# Substitutions in a minibinder against a K Homology domain protein

The target is a K Homology domain-containing protein from Aegilops tauschii subsp. strangulata, possibly a single domain of it: VETVQPGTPVRSPANNDAQESHTIGVADEHIGAVVGRAGRNITEIIQQASGTRIKISDRGDFIPGTSDRKVTITGTSEAIQAAEAMIMQRVTASQER

The starting binder has 63 residues: SNKFIRMIRRKLEMYAEYLAIGDFEDMGREMYEDILAKNGPAEAALFLKVFEEVLAEKKAKSQ

The predicted pose of the binder on its target:
């Protein structure tokens, strides 16, 4: 049938980049590796995952029953994944040392 | 210098947004040490002044 539903097509997306938040746990002993001396590592993460906001909970503010700090990443899904990958690379490298 | 101060303040304000106060303080100490070694005591003193201002602002907002 030649009929299309004129009201069904959504107009072209206006770059609907919904902001999401994702929280991961990072052991307190590895937060230093994520930050790096004088902030060098966190600076690289922010530069490469531009458009994200990162919040690291205070010392002593752990996931209950653990020594894991809360690391909350806000941004588009793609930006969050990039930031999380870079954070976990630093954590993994720190654990192997 | 004015360029040095502007650069440092922008960086510190960015870090203050992302880091908890304790981590921000530890990072600031490391930055101070590196600036003192590389640029000398005059620039390190300028850094410290800016750092204390940003830290005070951060502490005020945490309440």

The target site includes a helical region bearing Val35, Arg40, Ile42, Thr43 and Ile46, with a loop from Gly36 to Gly39. Alongside lie the strand residues Ile54 to Ile56 and Arg69, and a loop from Ser57 to Arg59. The binder meets this surface with its first two helices and the loop between them.

All structures and binding changes here are computed, not measured. Each candidate is made from the best design so far, the incumbent, and compared with it.

## D23S

Problem: Binder Asp23, in helix 2, forms salt bridges with target Arg59 and Arg69. Should we expect D23S to bind worse than the starting design?

Solution: Yes, it is predicted to bind far worse, and the starting design stays. No reliable complex emerges. Serine cannot balance the arginines' charge, which suggests that this acid anchors the binder.

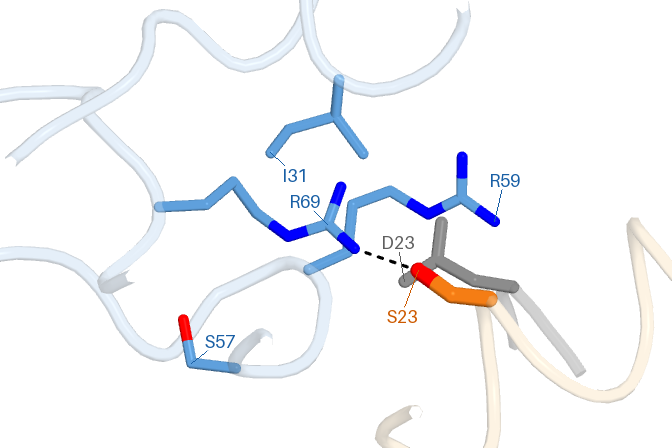
D23S near target Ser57, Arg59 and Arg69, with the old side chain gray, the new one orange and target residues blue. Dashes in these pictures mark polar contacts in a single prediction; some don't hold up in repeat predictions, and the text doesn't count them.

## M27V

Problem: Binder Met27, in helix 2, rests against target Ala38 and Gly39. Is binding predicted to improve with M27V?

Solution: Yes, and this candidate becomes the incumbent. Valine keeps the same partners, while binder Tyr15 gains hydrogen bonds to their backbone. A compact side chain probably lets the binder settle closer to this loop.

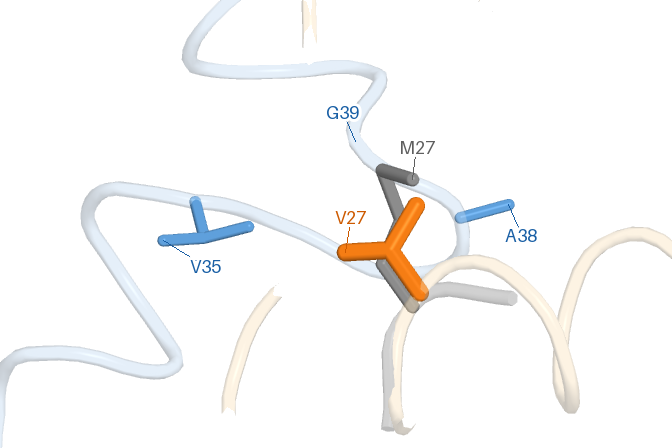
M27V beside target Val35, Ala38 and Gly39.

## K11Q/Y15F/E17S

Problem: In binder helix 1, Lys11 has no lasting target contact. Tyr15 lies against target Gly39 and Ile42 and hydrogen-bonds to Thr43 and the Ala38 and Gly39 backbone. Binder Glu17 makes a backbone hydrogen bond to target Lys55. True or false: K11Q/Y15F/E17S weakens predicted binding.

Solution: False, it strengthens it, and all three substitutions carry forward. Gln11 now hydrogen-bonds to target Thr43, Phe15 keeps the packing without the hydroxyl's bonds, and Ser17 preserves the backbone bond. Binder Tyr18 loses touch with target Ile54. The tyrosine hydroxyl at 15 seems dispensable here, but no single substitution can be credited.

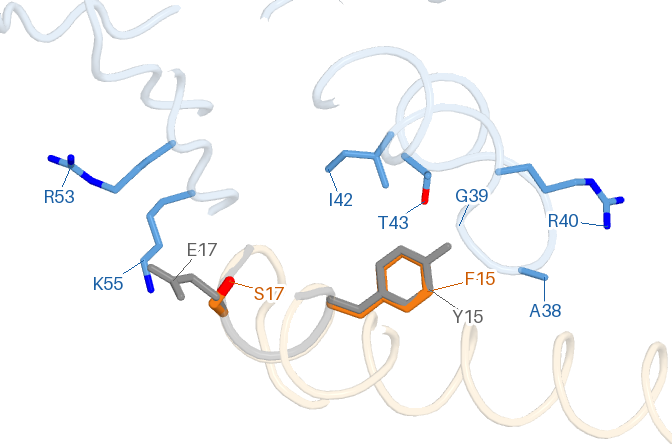
Y15F and E17S with target Gly39, Ile42, Thr43 and Lys55.

## F15A

Problem: Binder Phe15 covers target Gly39 and Ile42. In deciding what to keep, should we expect F15A to bind worse than the incumbent?

Solution: Yes, the prediction is worse, so Phe15 stays. Alanine makes no persistent contact, and binder Gln11 loses its bond to target Thr43. A methyl group is probably too short to cover this nonpolar patch.

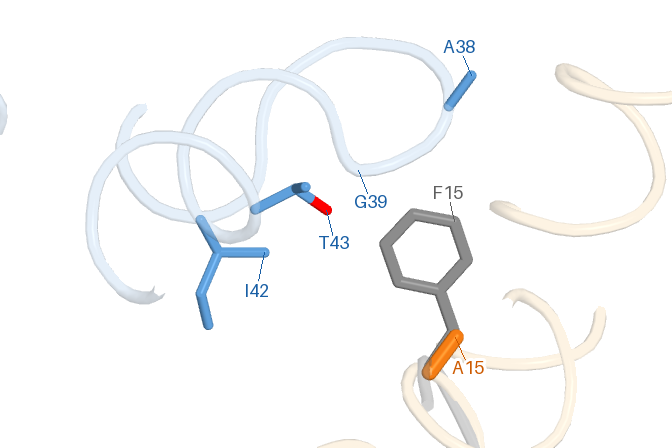
F15A near target Gly39, Ile42 and Thr43.

## V50T

Problem: Binder Val50, in helix 3, has no regular contact with the target. Does V50T improve predicted binding?

Solution: No, it is about the same, and the incumbent stays. The similarly shaped threonine also sits off the interface. The bond from binder Gln11 to target Thr43 disappears, suggesting that it contributes little.

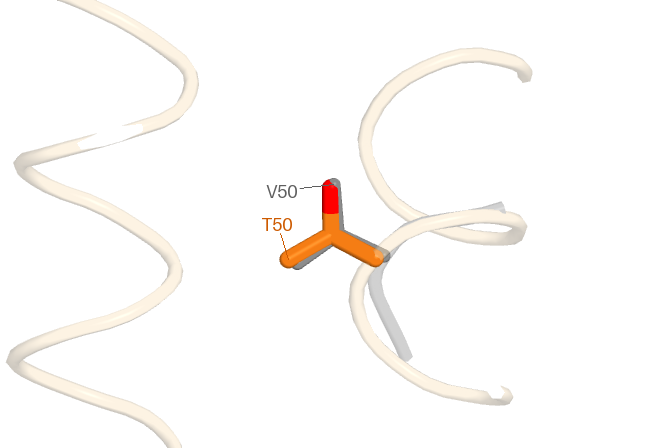
V50T, with no target residue close enough to draw.

## A20P

Problem: Binder Ala20, in the loop between helices 1 and 2, touches target Asp58. True or false: A20P makes a weaker predicted binder.

Solution: False; predicted binding barely shifts, and Ala20 is retained. Proline touches target Ile56 and Ser57 as well as Asp58. Its small ring apparently fits, but the added contact brings no clear gain.

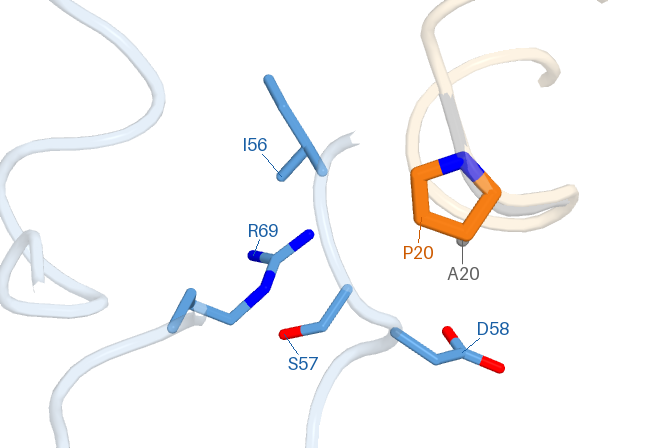
A20P beside target Ile56, Ser57 and Asp58.

## S17Q/Y18W/E30W

Problem: Binder Ser17 makes a backbone bond to target Lys55. Binder Tyr18 leans on target Ile42 and Ile46 and pairs backbone to backbone with Ile56. Binder Glu30, in helix 2, lies along target Arg37 and Ala38, hydrogen-bonding to the latter's backbone. Should S17Q/Y18W/E30W be expected to trail the incumbent?

Solution: Yes, it is predicted to bind worse and is dropped. Gln17 only grazes target Ile54 and Lys55, while Trp18 keeps its contacts and adds Thr43. Trp30 retains the packing but not the hydrogen bond, and binder Glu33 loses its salt bridge to target Arg37. The lost polar contacts may outweigh the added bulk, though the blame cannot be apportioned.

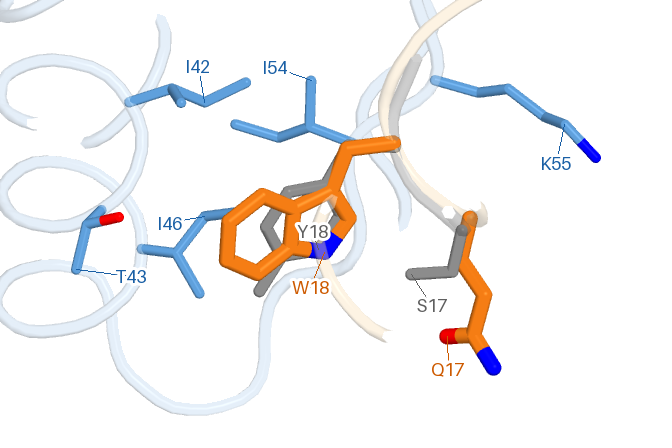
Y18W and S17Q with target Ile42, Thr43, Ile46 and Lys55.

## K3M

Problem: Binder Lys3, early in helix 1, makes no sustained target contact. Is the binder predicted to do better with K3M?

Solution: No, about the same, so the incumbent stands. Methionine does not engage the target either, which probably explains the indifference.

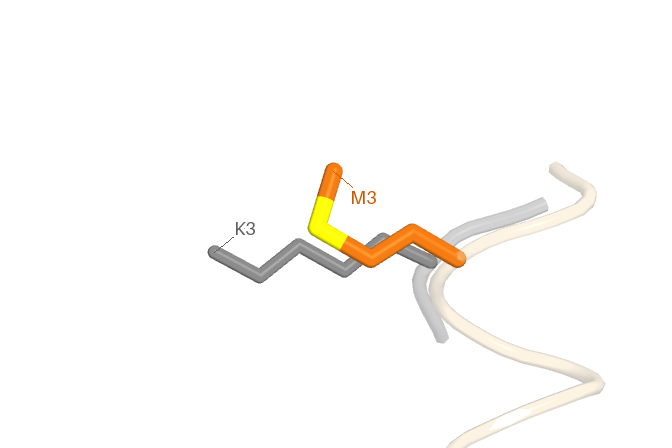
K3M, with no target residue within drawing range.

## V27D

Problem: Binder Val27 sits against target Ala38 and Gly39. True or false: V27D lowers predicted affinity.

Solution: True, and by a large margin, so Val27 stays. The candidate cannot be placed on the target with confidence. Aspartate is close to valine in size, so the likely cost is burying a charge against a loop with no counter-charge at that spot.

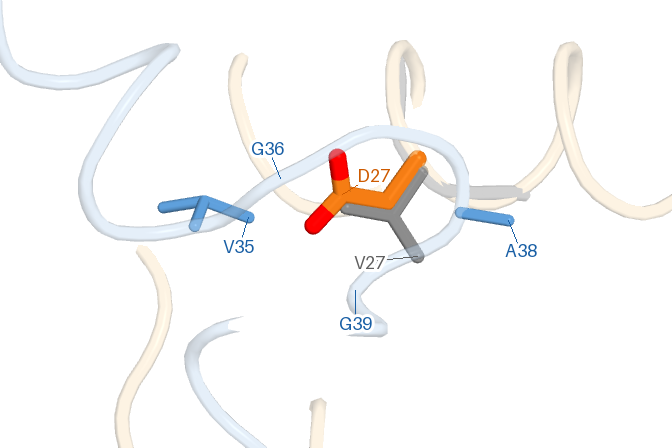
V27D overlaid on the incumbent's pose, near target Val35, Ala38 and Gly39.

## S17D/M31F/D34E

Problem: Binder Ser17 bonds through its backbone to target Lys55. In binder helix 2, Met31 touches target Ala38, and Asp34 forms salt bridges with target Arg37 and Arg40. Should we expect S17D/M31F/D34E to bind worse?

Solution: Yes, it is predicted to be worse and is set aside. Asp17 keeps the backbone bond and adds salt bridges to target Arg53 and Lys55. Phe31 still touches Ala38, while Glu34 pairs only with Arg40. New charge pairs evidently guarantee no gain, and the contacts do not identify a culprit.

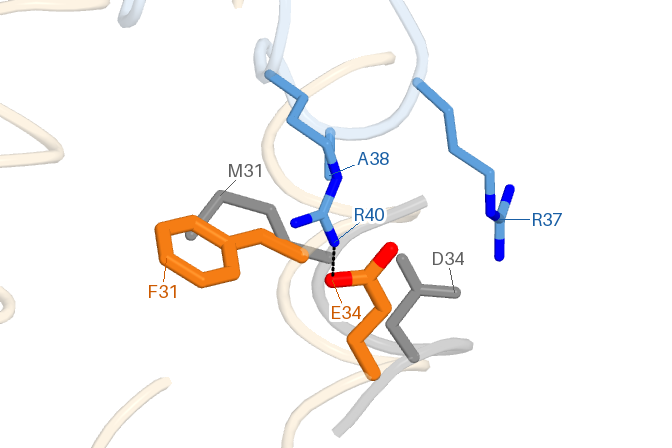
D34E and M31F beside target Arg37, Ala38 and Arg40.

## E30M

Problem: Binder Glu30 lies along target Arg37 and Ala38 and hydrogen-bonds to the Ala38 backbone. Does E30M give better predicted binding?

Solution: No, far worse, and Glu30 stays. Methionine keeps the packing but loses the hydrogen bond, and binder Phe15 slips off target Ile42. The carboxylate probably fixes the binder's position on this loop in a way that packing alone cannot.

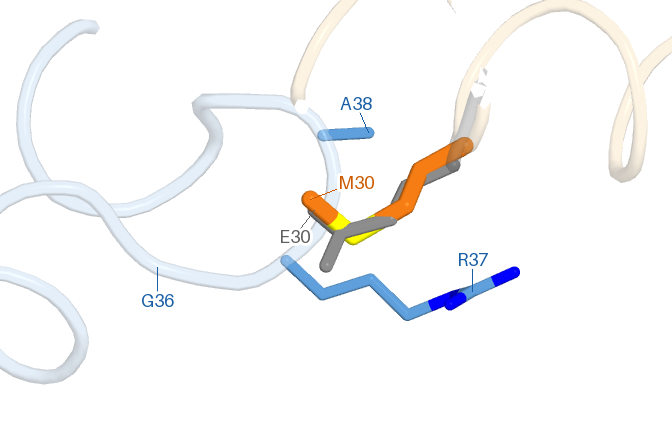
E30M next to target Gly36, Arg37 and Ala38.

## D34W

Problem: Binder Asp34 pairs with target Arg37 and Arg40. True or false: D34W weakens modelled binding.

Solution: True, and the incumbent holds. Tryptophan finds no stable contact, and binder Glu33 also loses its salt bridge to target Arg37. An aromatic ring can stack on arginine, but here it seems a poor replacement for charge.

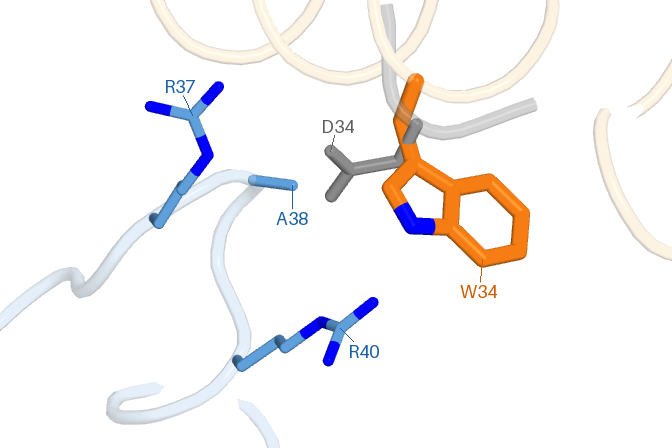
D34W near target Arg37, Ala38 and Arg40.

## D34E

Problem: Binder Asp34 bridges target Arg37 and Arg40. Should D34E on its own be expected to bind worse than the incumbent?

Solution: No, the prediction is about the same, and Asp34 is retained. Glutamate reaches both arginines, although binder Gln11 lets go of target Thr43. Charge appears to matter more than length here. The earlier S17D/M31F/D34E loss therefore probably involves the other substitutions or their combination.

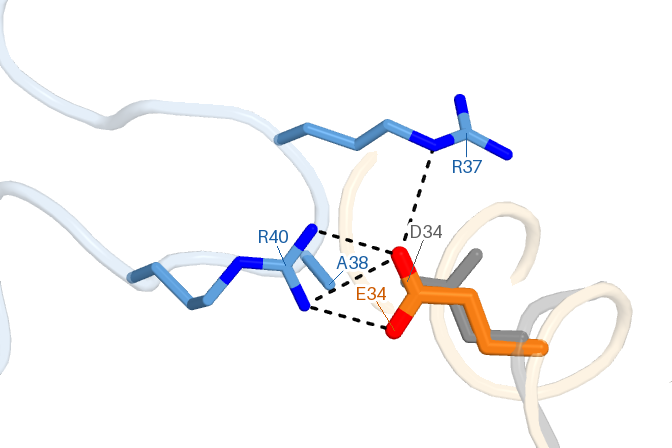
D34E with target Arg37, Ala38 and Arg40.

## F15Y/D23K/E30R

Problem: Binder Phe15 covers target Gly39 and Ile42, binder Asp23 pairs with target Arg59 and Arg69, and binder Glu30 holds target Arg37 and Ala38. Is F15Y/D23K/E30R predicted to bind better?

Solution: No, far worse, and it is discarded. The model finds no dependable bound arrangement. Placing positive charges opposite target arginines is the likely cause, consistent with D23S and E30M, though these three substitutions are not separated.

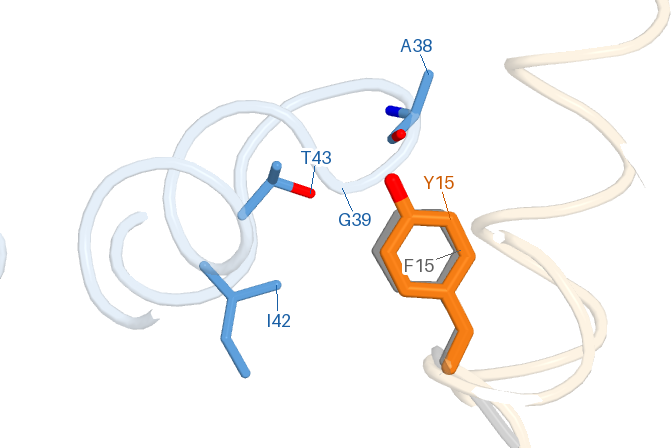
F15Y superimposed on the incumbent's pose, near target Gly39, Ile42 and Thr43.

## F15Y/D23E/V27L

Problem: Binder Phe15 meets target Gly39 and Ile42, binder Asp23 bridges target Arg59 and Arg69, and binder Val27 touches target Ala38 and Gly39. True or false: F15Y/D23E/V27L reduces predicted binding.

Solution: True, so the incumbent remains. Glu23 keeps the salt bridges and touches target Ile31. Tyr15 trades its packing for a hydrogen bond to target Thr43, and Leu27 contacts only Ala38. Binder Gln11 and Ser17 lose their hydrogen bonds too. Together, the slightly larger side chains may hold the surfaces apart.

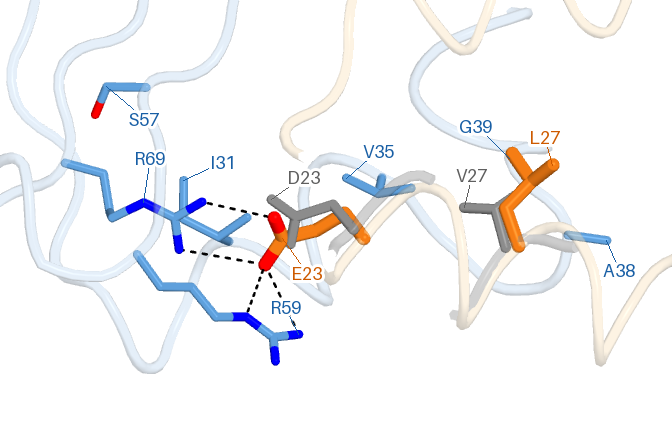
D23E and V27L with target Ile31, Ala38, Gly39, Arg59 and Arg69.

## A20H

Problem: Binder Ala20 rests on target Asp58. Should we expect A20H to bind worse than the incumbent?

Solution: Yes, it is predicted to be far worse, and Ala20 stays. Histidine still touches Asp58, so the contacts do not explain the drop. Since alanine and proline are both tolerated, a larger polar ring may fit this loop poorly.

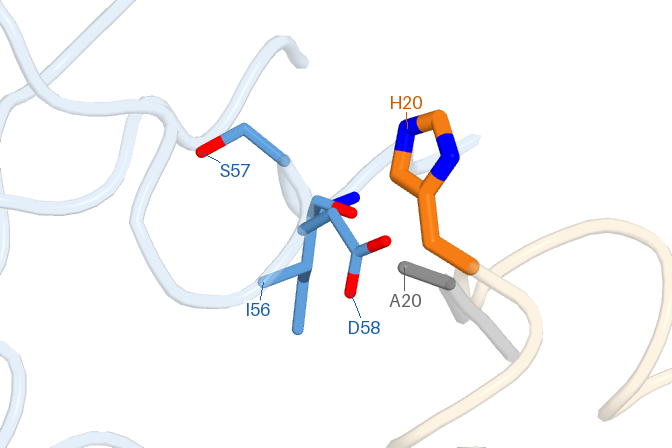
A20H beside target Ile56, Ser57 and Asp58.

## D34S

Problem: Binder Asp34 forms salt bridges with target Arg37 and Arg40. Does D34S improve computed binding?

Solution: No, it is worse, and Asp34 stays. Serine holds no target residue consistently, and binder Gln11 loses its bond to target Thr43. With small and large neutral residues both falling behind while glutamate keeps pace, negative charge looks like the requirement.

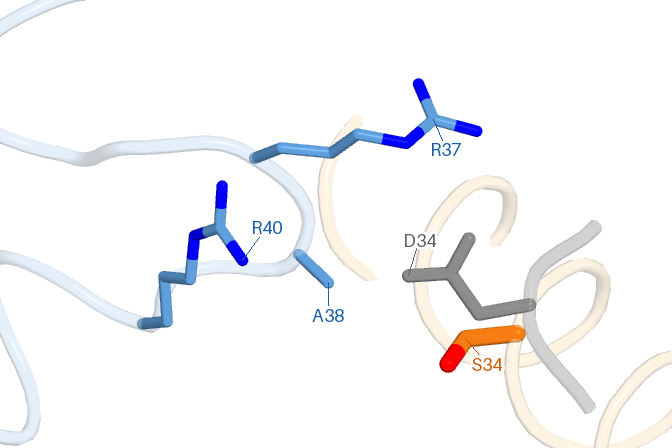
D34S near target Arg37, Ala38 and Arg40.

## Y18T

Problem: Binder Tyr18 lies on target Ile42 and Ile46 and shares a backbone hydrogen bond with Ile56. True or false: Y18T makes a weaker predicted binder.

Solution: False, it is predicted to be stronger and becomes the incumbent. Threonine keeps the backbone bond and nestles against target Ile54, while binder Met14 gains contact with target Thr43 and Ile46. Removing the ring probably makes room for helix 1 to seat more closely.

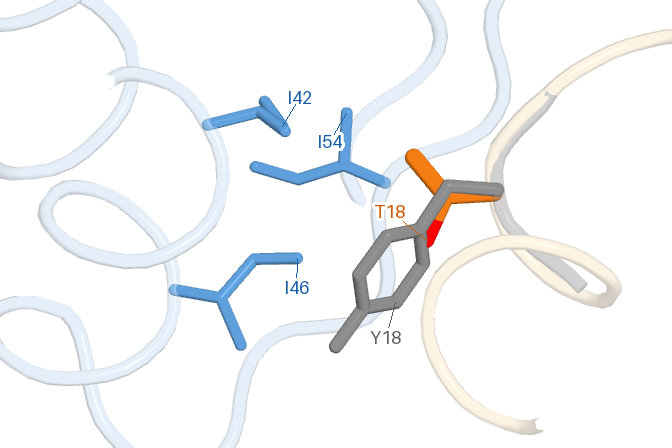
Y18T with target Ile42, Ile46 and Ile54.

## What this target wants

The best design carries K11Q/Y15F/E17S/Y18T/M27V and is predicted to bind far better than the start, with a confidently modelled interface: SNKFIRMIRRQLEMFASTLAIGDFEDVGREMYEDILAKNGPAEAALFLKVFEEVLAEKKAKSQ

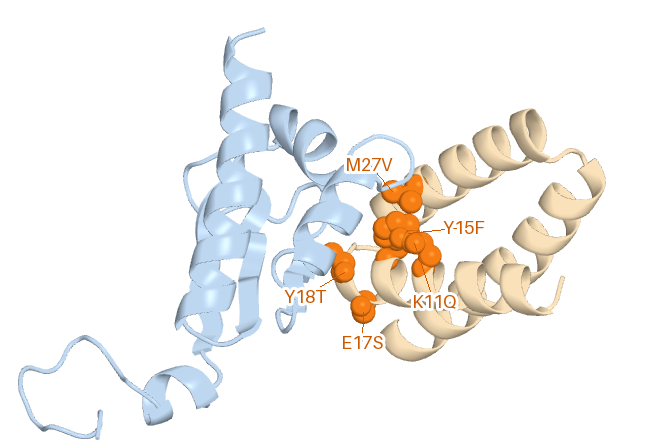
The final complex, with the target pale blue, the binder pale orange and side chains that differ from the start as orange spheres.

The predictions favor an acidic face on binder helix 2. Asp23 pairs with target Arg59 and Arg69, Glu30 bonds to the target Ala38 backbone, and aspartate or glutamate at 34 meets target Arg37 and Arg40. Binder Asp26 and Glu33 add salt bridges but are untested.

They also favor closely fitted packing: compact, nonpolar Val27 against target Ala38 and Gly39, and the Phe15 ring over target Gly39 and Ile42. Small Thr18 keeps the backbone bond to target Ile56 while binder Met14 covers target Thr43 and Ile46. Binder position 20 accepts alanine or proline, and the substitutions at 3 and 50 matter little.

The predictions argue against removing the acids at binder positions 23, 30 and 34, placing aspartate at 27, trimming 15 to alanine, or putting histidine at 20.